# Mutating a minibinder against a deazaflavin-dependent oxidoreductase

Our target was a nitroreductase family deazaflavin-dependent oxidoreductase from Actinomycetes. The site was a patch of loops and helices, rich in proline, leucine and valine, with a few basic residues.

Target sequence: MPLPQSAAALPKLLNPVLRPLARYVPPLAVIHHRGRSTGTAYDSPVQAFKTAEGIVVGLAYSNNPNWARNVIAGGGELTRLGKTYTITHPRLRSNEAAELLPAPVALMMRRLGITEFFQCELGTRV

Starting binder, 86 residues: MLSEKDREAIRALIIVFKNALAYGEDLTKAQREIFKELVKLLEKIDRNGYISKESAKKFKELLEMAKKEGIEKALPQVYKIFKKYA

Predicted structure:
């Protein structure tokens, strides 16, 4: 099974042509969150892997990105496969969260130096 | 002939759909078959540099299958390229 180009693909997800796919094509997803100070609504595309213990997202560019801080502080929603869910139990996890990922994904995370993760569960469908 | 911008978009779409086949555990068998055929189609277009009549017909078939399988909203960015050149 080929390794995905997840870290290289994230800048391309900011491309207006490809950004709408995040709502509909897994493991892509969109996290909906609000700024802690401003209340401004944001949509952040991520690669969100569904696991036996919830949703796991590797933190490629920052080990504590603004979208993760916003969701932990004030909640948020996640859209995947065209369906939107409330986020429950949002939390930062260290490298042990990689054990929840399929082996090729976990290997990719290690090769990219990703050791910090966001984990949550999907709650009520909105 | 596809522009370089549209060739880059095709290659990015191929990556997105290949990742869905590899890591999209929620996809049904029928949805997976649609994505497999879509990747083959996009790879052919990328190799050729143009969209043939046969490729346009195949995409139309895949779009109808996608509507039946509830994943047609995954296809608008591909549709935009086909509409432009076919």
């Amino acid at each position: 099974m080929p390794l995905p180009q997840s870290a290289a693909a994230l800048p391309k997800l900011l491309n207006p042509v490809l950004r709408p796919l995040a709502r509909y094509v897994p493991p892509l997803a969109v996290i909906h969150h609000r700024g802690r100070s401003t209340g401004t609504a944001y949509d952040s595309p991520v690669q969100a892997f569904k696991t036996a213990e919830g949703i796991v997202v590797g933190l490629a560019y920052s080990n504590n990105p603004n979208w993760a801080r916003n969701v932990i502080a004030g909640g948020g929603e996640l859209t995947r496969l065209g369906k939107t869910y409330t986020i429950t139990h949002p939390r930062l996890r260290s490298n042990e969260a990689a054990e929840l990922l399929p082996a090729p994904v976990a290997l990719m995370m290690r090769r990219l130096g990703i050791t910090e993760f966001f984990q949550c569960e999907l709650g009520t469908r909105v | 002939m596809l522009s370089e911008k549209d060739r880059e978009a095709i290659r990015a779409l191929i990556i997105v759909f290949k990742n869905a086949l590899a890591y999209g555990e929620d996809l049904t068998k029928a949805q997976r078959e649609i994505f497999k055929e879509l990747v083959k189609l996009l790879e052919k277009i990328d190799r050729n540099g143009y969209i043939s009549k046969e490729s346009a017909k195949k995409f139309k078939e895949l779009l109808e299958m996608a509507k039946k399988e509830g994943i047609e909203k995954a296809l608008p960015q591909v549709y935009k390229i086909f509409k432009k050149y076919a």

The binder's first helix lay against target L18, V25 and L28, the following loop reached target K50 and R80, and the fourth helix met target V17, L21 and Y24. Every structure and outcome here was a computer prediction, with nothing measured in a lab. Each mutant was built from, and compared with, the best design so far, which I'll call the incumbent.

## N19L

Binder N19, on the first helix, only grazed target P4, Q5, P26 and P27. With N19L, predicted binding deteriorated sharply. Leucine found target L10, but binder L13 and Y23 lost packing, suggesting that a greasy side chain here disturbed its neighbours.

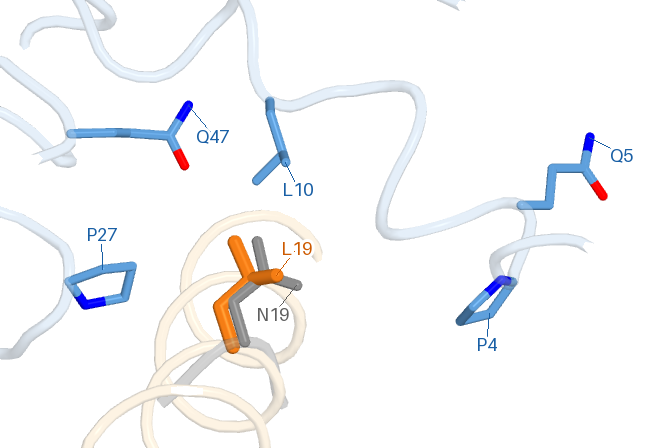
N19L near target L10 and P27, with the old side chain gray, the new one orange and target residues blue. Only one of the repeated predictions is pictured each time, with dashes for its possible hydrogen bonds; the text counts only contacts that most of the models share.

## Y23F

Binder Y23, late in the first helix, rested on target P4, P27, F49 and V105. Y23F left the modelled grip about as it was. Phenylalanine traded target P4 for P102, so the hydroxyl seemed dispensable.

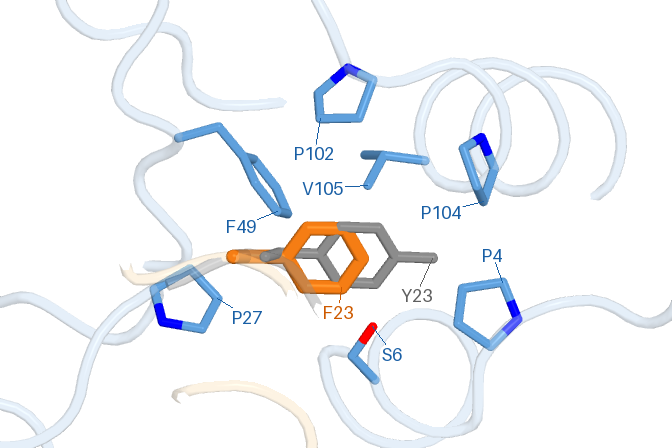
Y23F among target P27, F49, P102 and V105.

## E25D

Binder loop residue E25 brushed target K50. The short version for E25D: no predicted change. Aspartate kept the charge and stayed at the fringe of target K50 and R80.

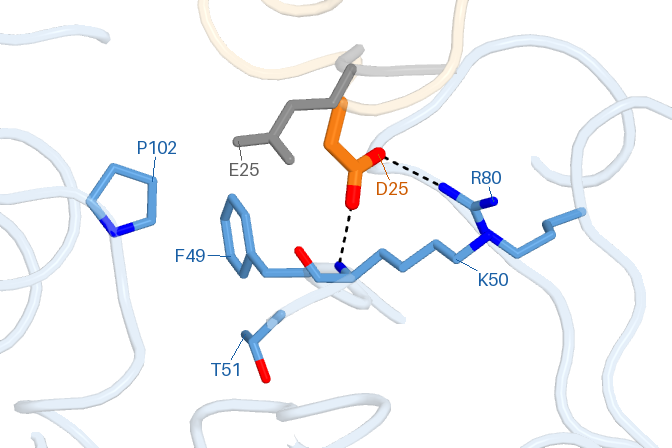
E25D near target K50 and R80.

## N19M

Back at binder N19, lightly touching target P4, Q5, P26 and P27, methionine was predicted to make a looser binder. It lay against target P27 and Q47, while binder Y23 again lost target P4. Perhaps this spot preferred a small polar amide.

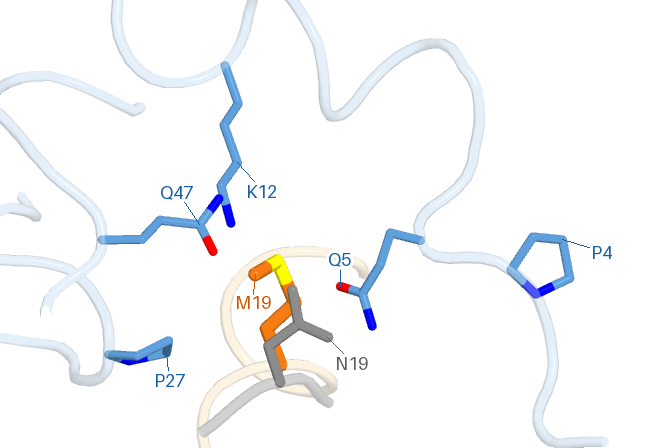
N19M near target P4, P27 and Q47.

## A12K+N19M+A74V

Here N19M came with mutations at binder A12, which sat on target L18, and fourth-helix A74, which skimmed target L21, Y24 and V25. Computed binding fell far below the incumbent's.

Lysine kept target L18, methionine met P4, S6 and P27, and valine met Y24 and V25. Those contacts did not explain the drop, though it exceeded that of N19M alone, implicating one or both additions.

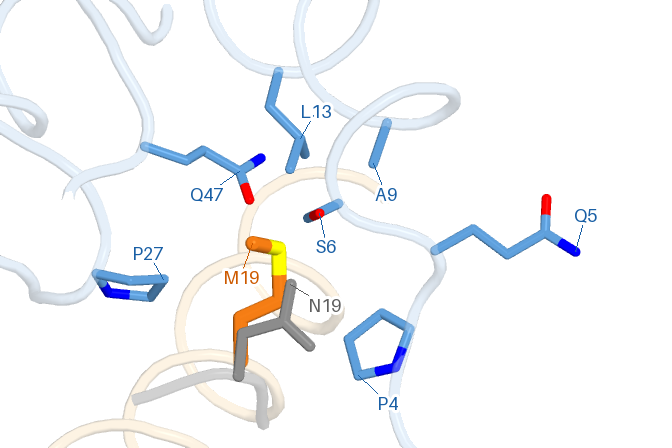
N19M in the triple mutant, near target P4, S6 and P27.

## V16I

Binder V16, on the first helix, contacted target V25 and L28. V16I tightened the predicted grip, and this mutant became the incumbent.

Isoleucine reached target K12, L18, L21 and V25, and binder I15 and N19 gained packing, although binder D26 lost its salt bridge to target K50. The extra carbon probably helped span the hydrophobic patch.

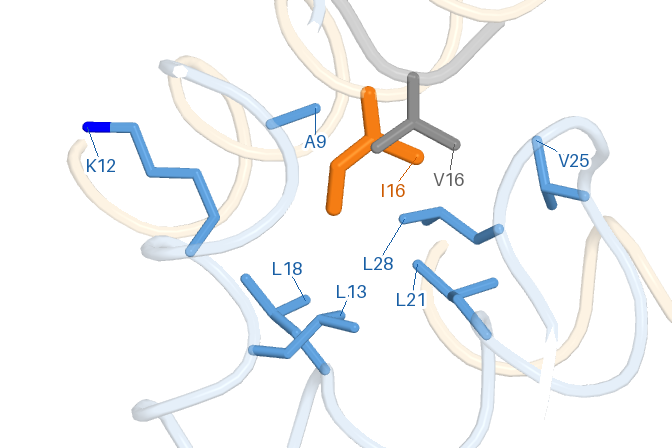
V16I among target K12, L18, L21 and V25.

## I16V+F17Y+K18G

This mutant undid that isoleucine and changed binder F17, resting on target V25, and binder K18, just reaching target Q5. In short, predicted binding was worse.

Valine gave up target K12 and L18 while regaining L28, tyrosine kept V25, and glycine had no stable partner. Reversing V16I plausibly hurt, and glycine can destabilize a helix, but the effects were not separated.

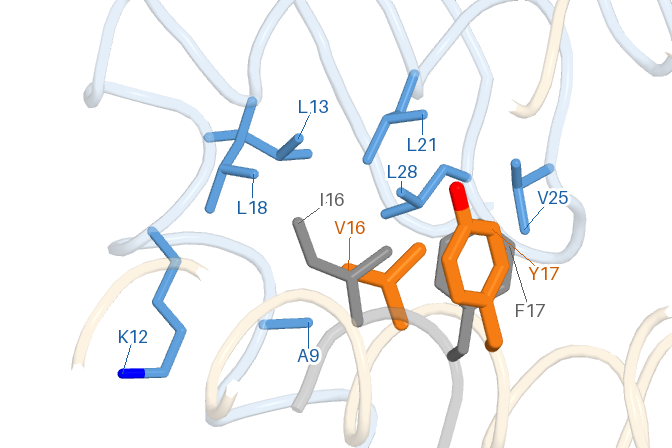
I16V+F17Y near target K12, L18, L21 and V25.

## I16L+G24D+P76M

Binder I16 touched target K12, L18, L21 and V25. In the binder's loop, G24 grazed target P26 and P27, while its fourth-helix P76 had no lasting contact. I16L+G24D+P76M gave a tighter predicted binder and was carried forward.

The pose shifted. Leucine covered target P11, L18, L21, V25 and L28, and aspartate lay against P26 and formed a salt bridge with R80. Methionine made no stable contact, though removing proline may have steadied the helix. Any of the three could have contributed.

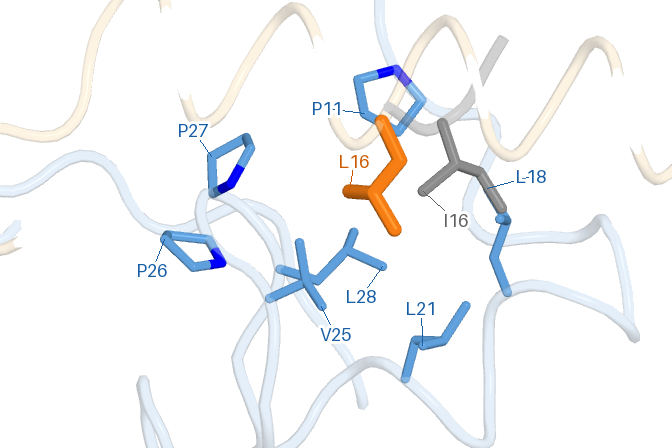
I16L among target P11, L18, L21, V25 and L28.

## L16A

Binder L16 now spanned that hydrophobic patch. With L16A, predicted binding held steady. Alanine retained only target L18, while binder L13 and Q77 gained contacts with target V17, possibly compensating. Bulk seemed optional in this pose, but the incumbent kept leucine.

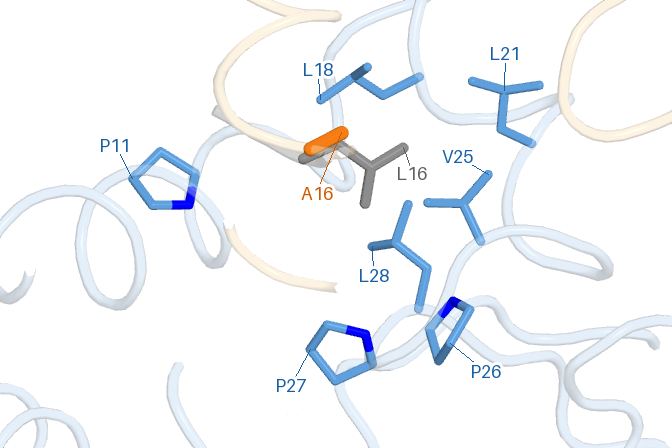
L16A near target L18, L21 and V25.

## D26S

Binder loop residue D26 formed salt bridges with target K50 and R80. D26S greatly loosened the modelled grip. Serine managed only a hydrogen bond to target R80, suggesting that this basic pair needed a negative partner.

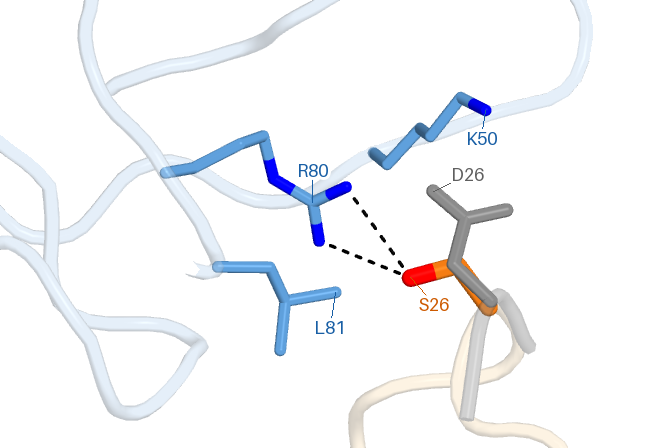
D26S beside target K50, R80 and L81.

## Y23L

Binder Y23 by now lay against target P102, P104 and V105. The prediction for Y23L, briefly: worse binding. Leucine still reached target F49, P102 and V105. Since phenylalanine had been tolerated earlier, a broad aromatic ring probably suited this surface better.

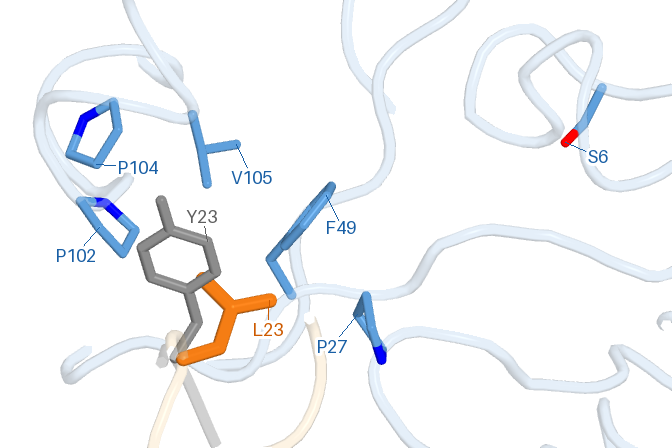
Y23L among target F49, P102, P104 and V105.

## V78Y

Binder V78, on the fourth helix, scarcely reached target L21. V78Y was predicted to bind neither tighter nor looser. Tyrosine met target V17, P20 and L21 and hydrogen-bonded to the V17 backbone, but losses along the binder's first helix may have offset that.

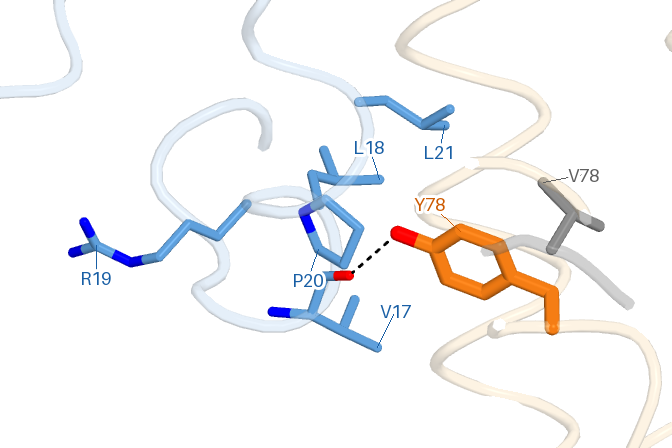
V78Y near target V17, P20 and L21, with the old binder laid onto the new pose.

## L13I

Binder L13, on the first helix, now only brushed target L18 and L21. With L13I, computed binding stayed level. Isoleucine skimmed both, plus target V17, as might be expected of a conservative swap at a light contact.

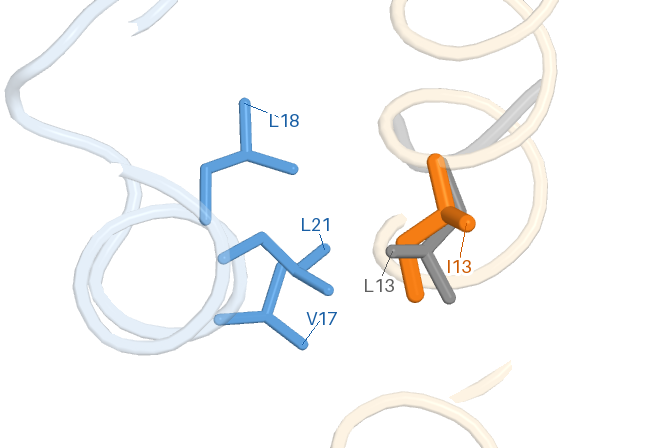
L13I near target V17, L18 and L21.

## A12I+F17V+D24F

Binder A12 sat on target L18, binder F17 on target V25, and binder D24 engaged target P26 and R80. Altering all three left the predicted grip far weaker.

No reliable bound arrangement emerged. Crowding by isoleucine, a missing ring and a lost salt bridge were all possible causes.

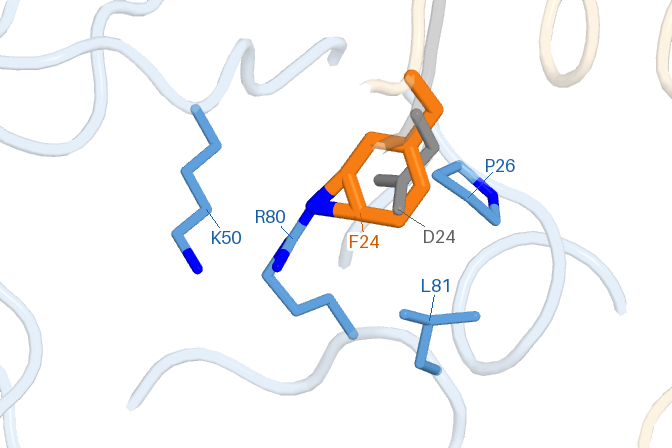
D24F with target P26, K50, R80 and L81.

## F17E

Binder F17 held its ring against target V25. The short version for F17E: much worse predicted binding. The pose moved, and glutamate hardly reached target V25, P26 and P27. A charge probably fitted poorly against that nonpolar stretch.

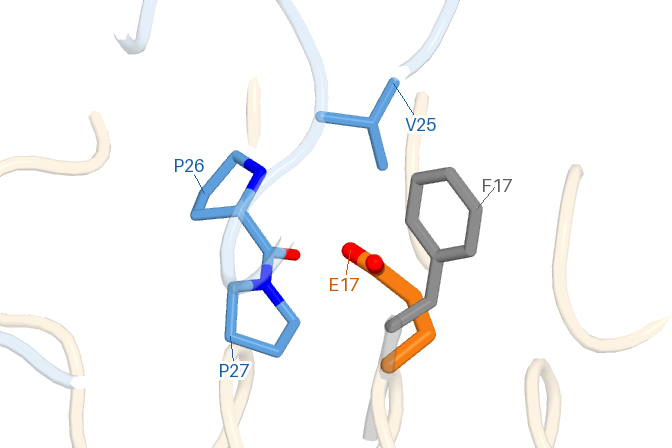
F17E near target V25, P26 and P27, with the old binder laid onto the new pose.

## L16D

Binder L16 nestled among target P11, L18, L21, V25 and L28. L16D made a far looser predicted binder, with no trustworthy pose. Because alanine had been tolerated, the likely problem was burying a charge, more than losing bulk.

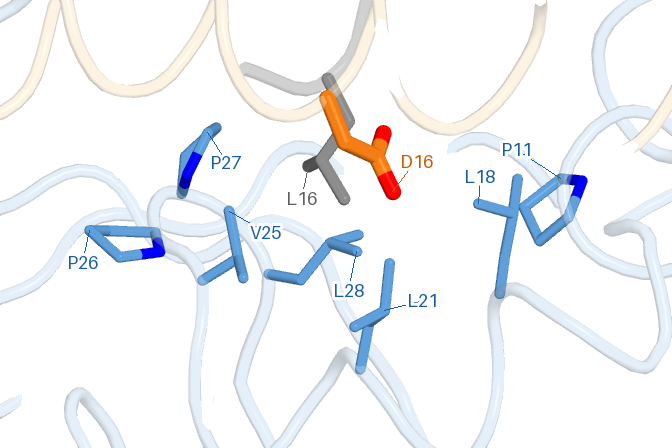
L16D with target P11, L18, L21, V25 and L28.

## F17Y

Binder F17, still on target V25, was now changed to tyrosine alone. Predicted binding improved, giving a new incumbent.

The ring stayed on target V25, binder F35 joined it there, and binder L13 settled onto target V17 and L18, though the fourth helix lost some packing. The hydroxyl had no evident target partner, so the benefit may have been indirect. In the earlier triple mutant, its companions or the different background may have masked it.

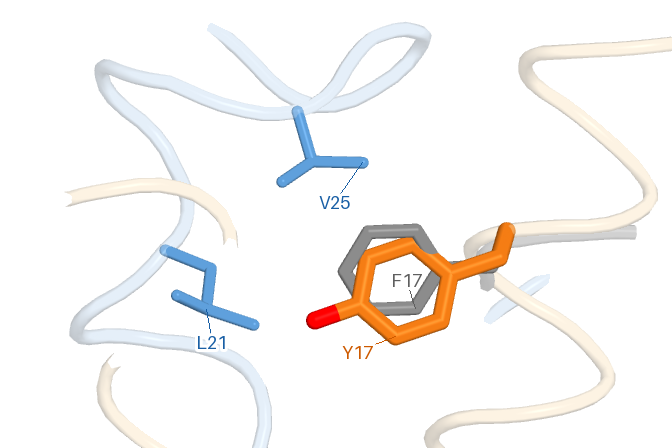
F17Y beside target L21 and V25.

## A9K

Binder A9, on the first helix, touched target V17. A9K kept the computed grip much as it was. Lysine held the same contact, presumably through its hydrocarbon stem, leaving the charge in water.

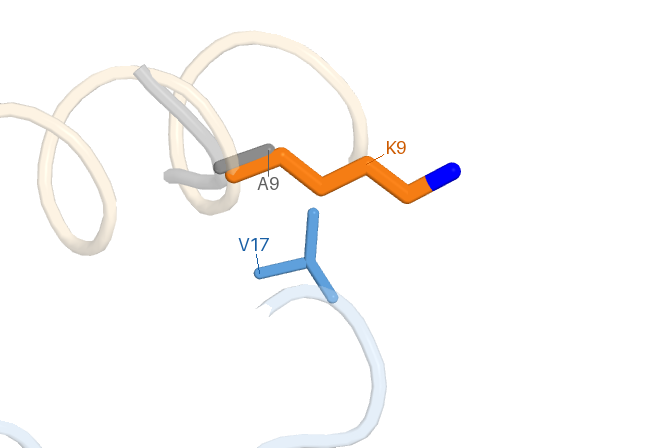
A9K beside target V17.

## D26E+M76W+Q77D

Binder D26 paired with target K50 and R80, and binder M76 had come to rest on target P20, L21 and Y24. Binder Q77 contacted target V17, P20 and L21, hydrogen-bonding to the V17 backbone. In brief, mutating all three gave far worse predicted binding.

Glutamate preserved both salt bridges, but tryptophan merely grazed target L21, and aspartate lost target V17. That pointed toward the fourth-helix mutations, without isolating either.

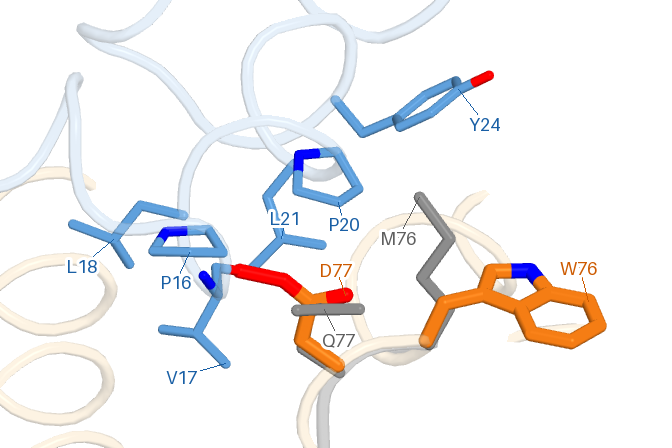
M76W+Q77D near target V17, P20, L21 and Y24.

## V16L+F17Y+G24D+P76M: what the target favored

The best design was the incumbent established by F17Y. It carried these four mutations and was predicted to bind far better than the start, with a confidently modelled interface.

Final sequence: MLSEKDREAIRALIILYKNALAYDEDLTKAQREIFKELVKLLEKIDRNGYISKESAKKFKELLEMAKKEGIEKALMQVYKIFKKYA

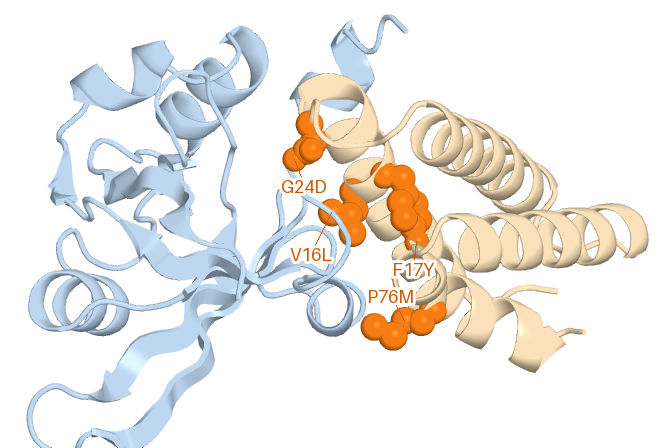
The final complex, with the target pale blue, the binder pale orange and side chains differing from the start as orange spheres.

The predictions favored a nonpolar residue at binder position 16, facing target L18, L21 and V25. Isoleucine beat valine early on, and alanine later matched leucine. They favored aromatic rings at binder 17, preferably tyrosine, against target V25, and at binder 23, against target P102 and V105.

In the binder's loop, they favored an acid at 26 for target K50 and R80, joined by D24, whose own contribution was never isolated. Binder N19, finally hydrogen-bonded to the backbone of target A9, outdid both hydrophobic replacements in the starting design. Binder M76 and Q77 together covered target V17, P20, L21 and Y24.

The predictions argued against acids at binder 16 or 17, leucine or methionine at 19, and removing the ring at 23 or the charge at 26. The swaps at binder 9, 13, 25 and 78 changed little, so a new contact alone did not promise better predicted binding.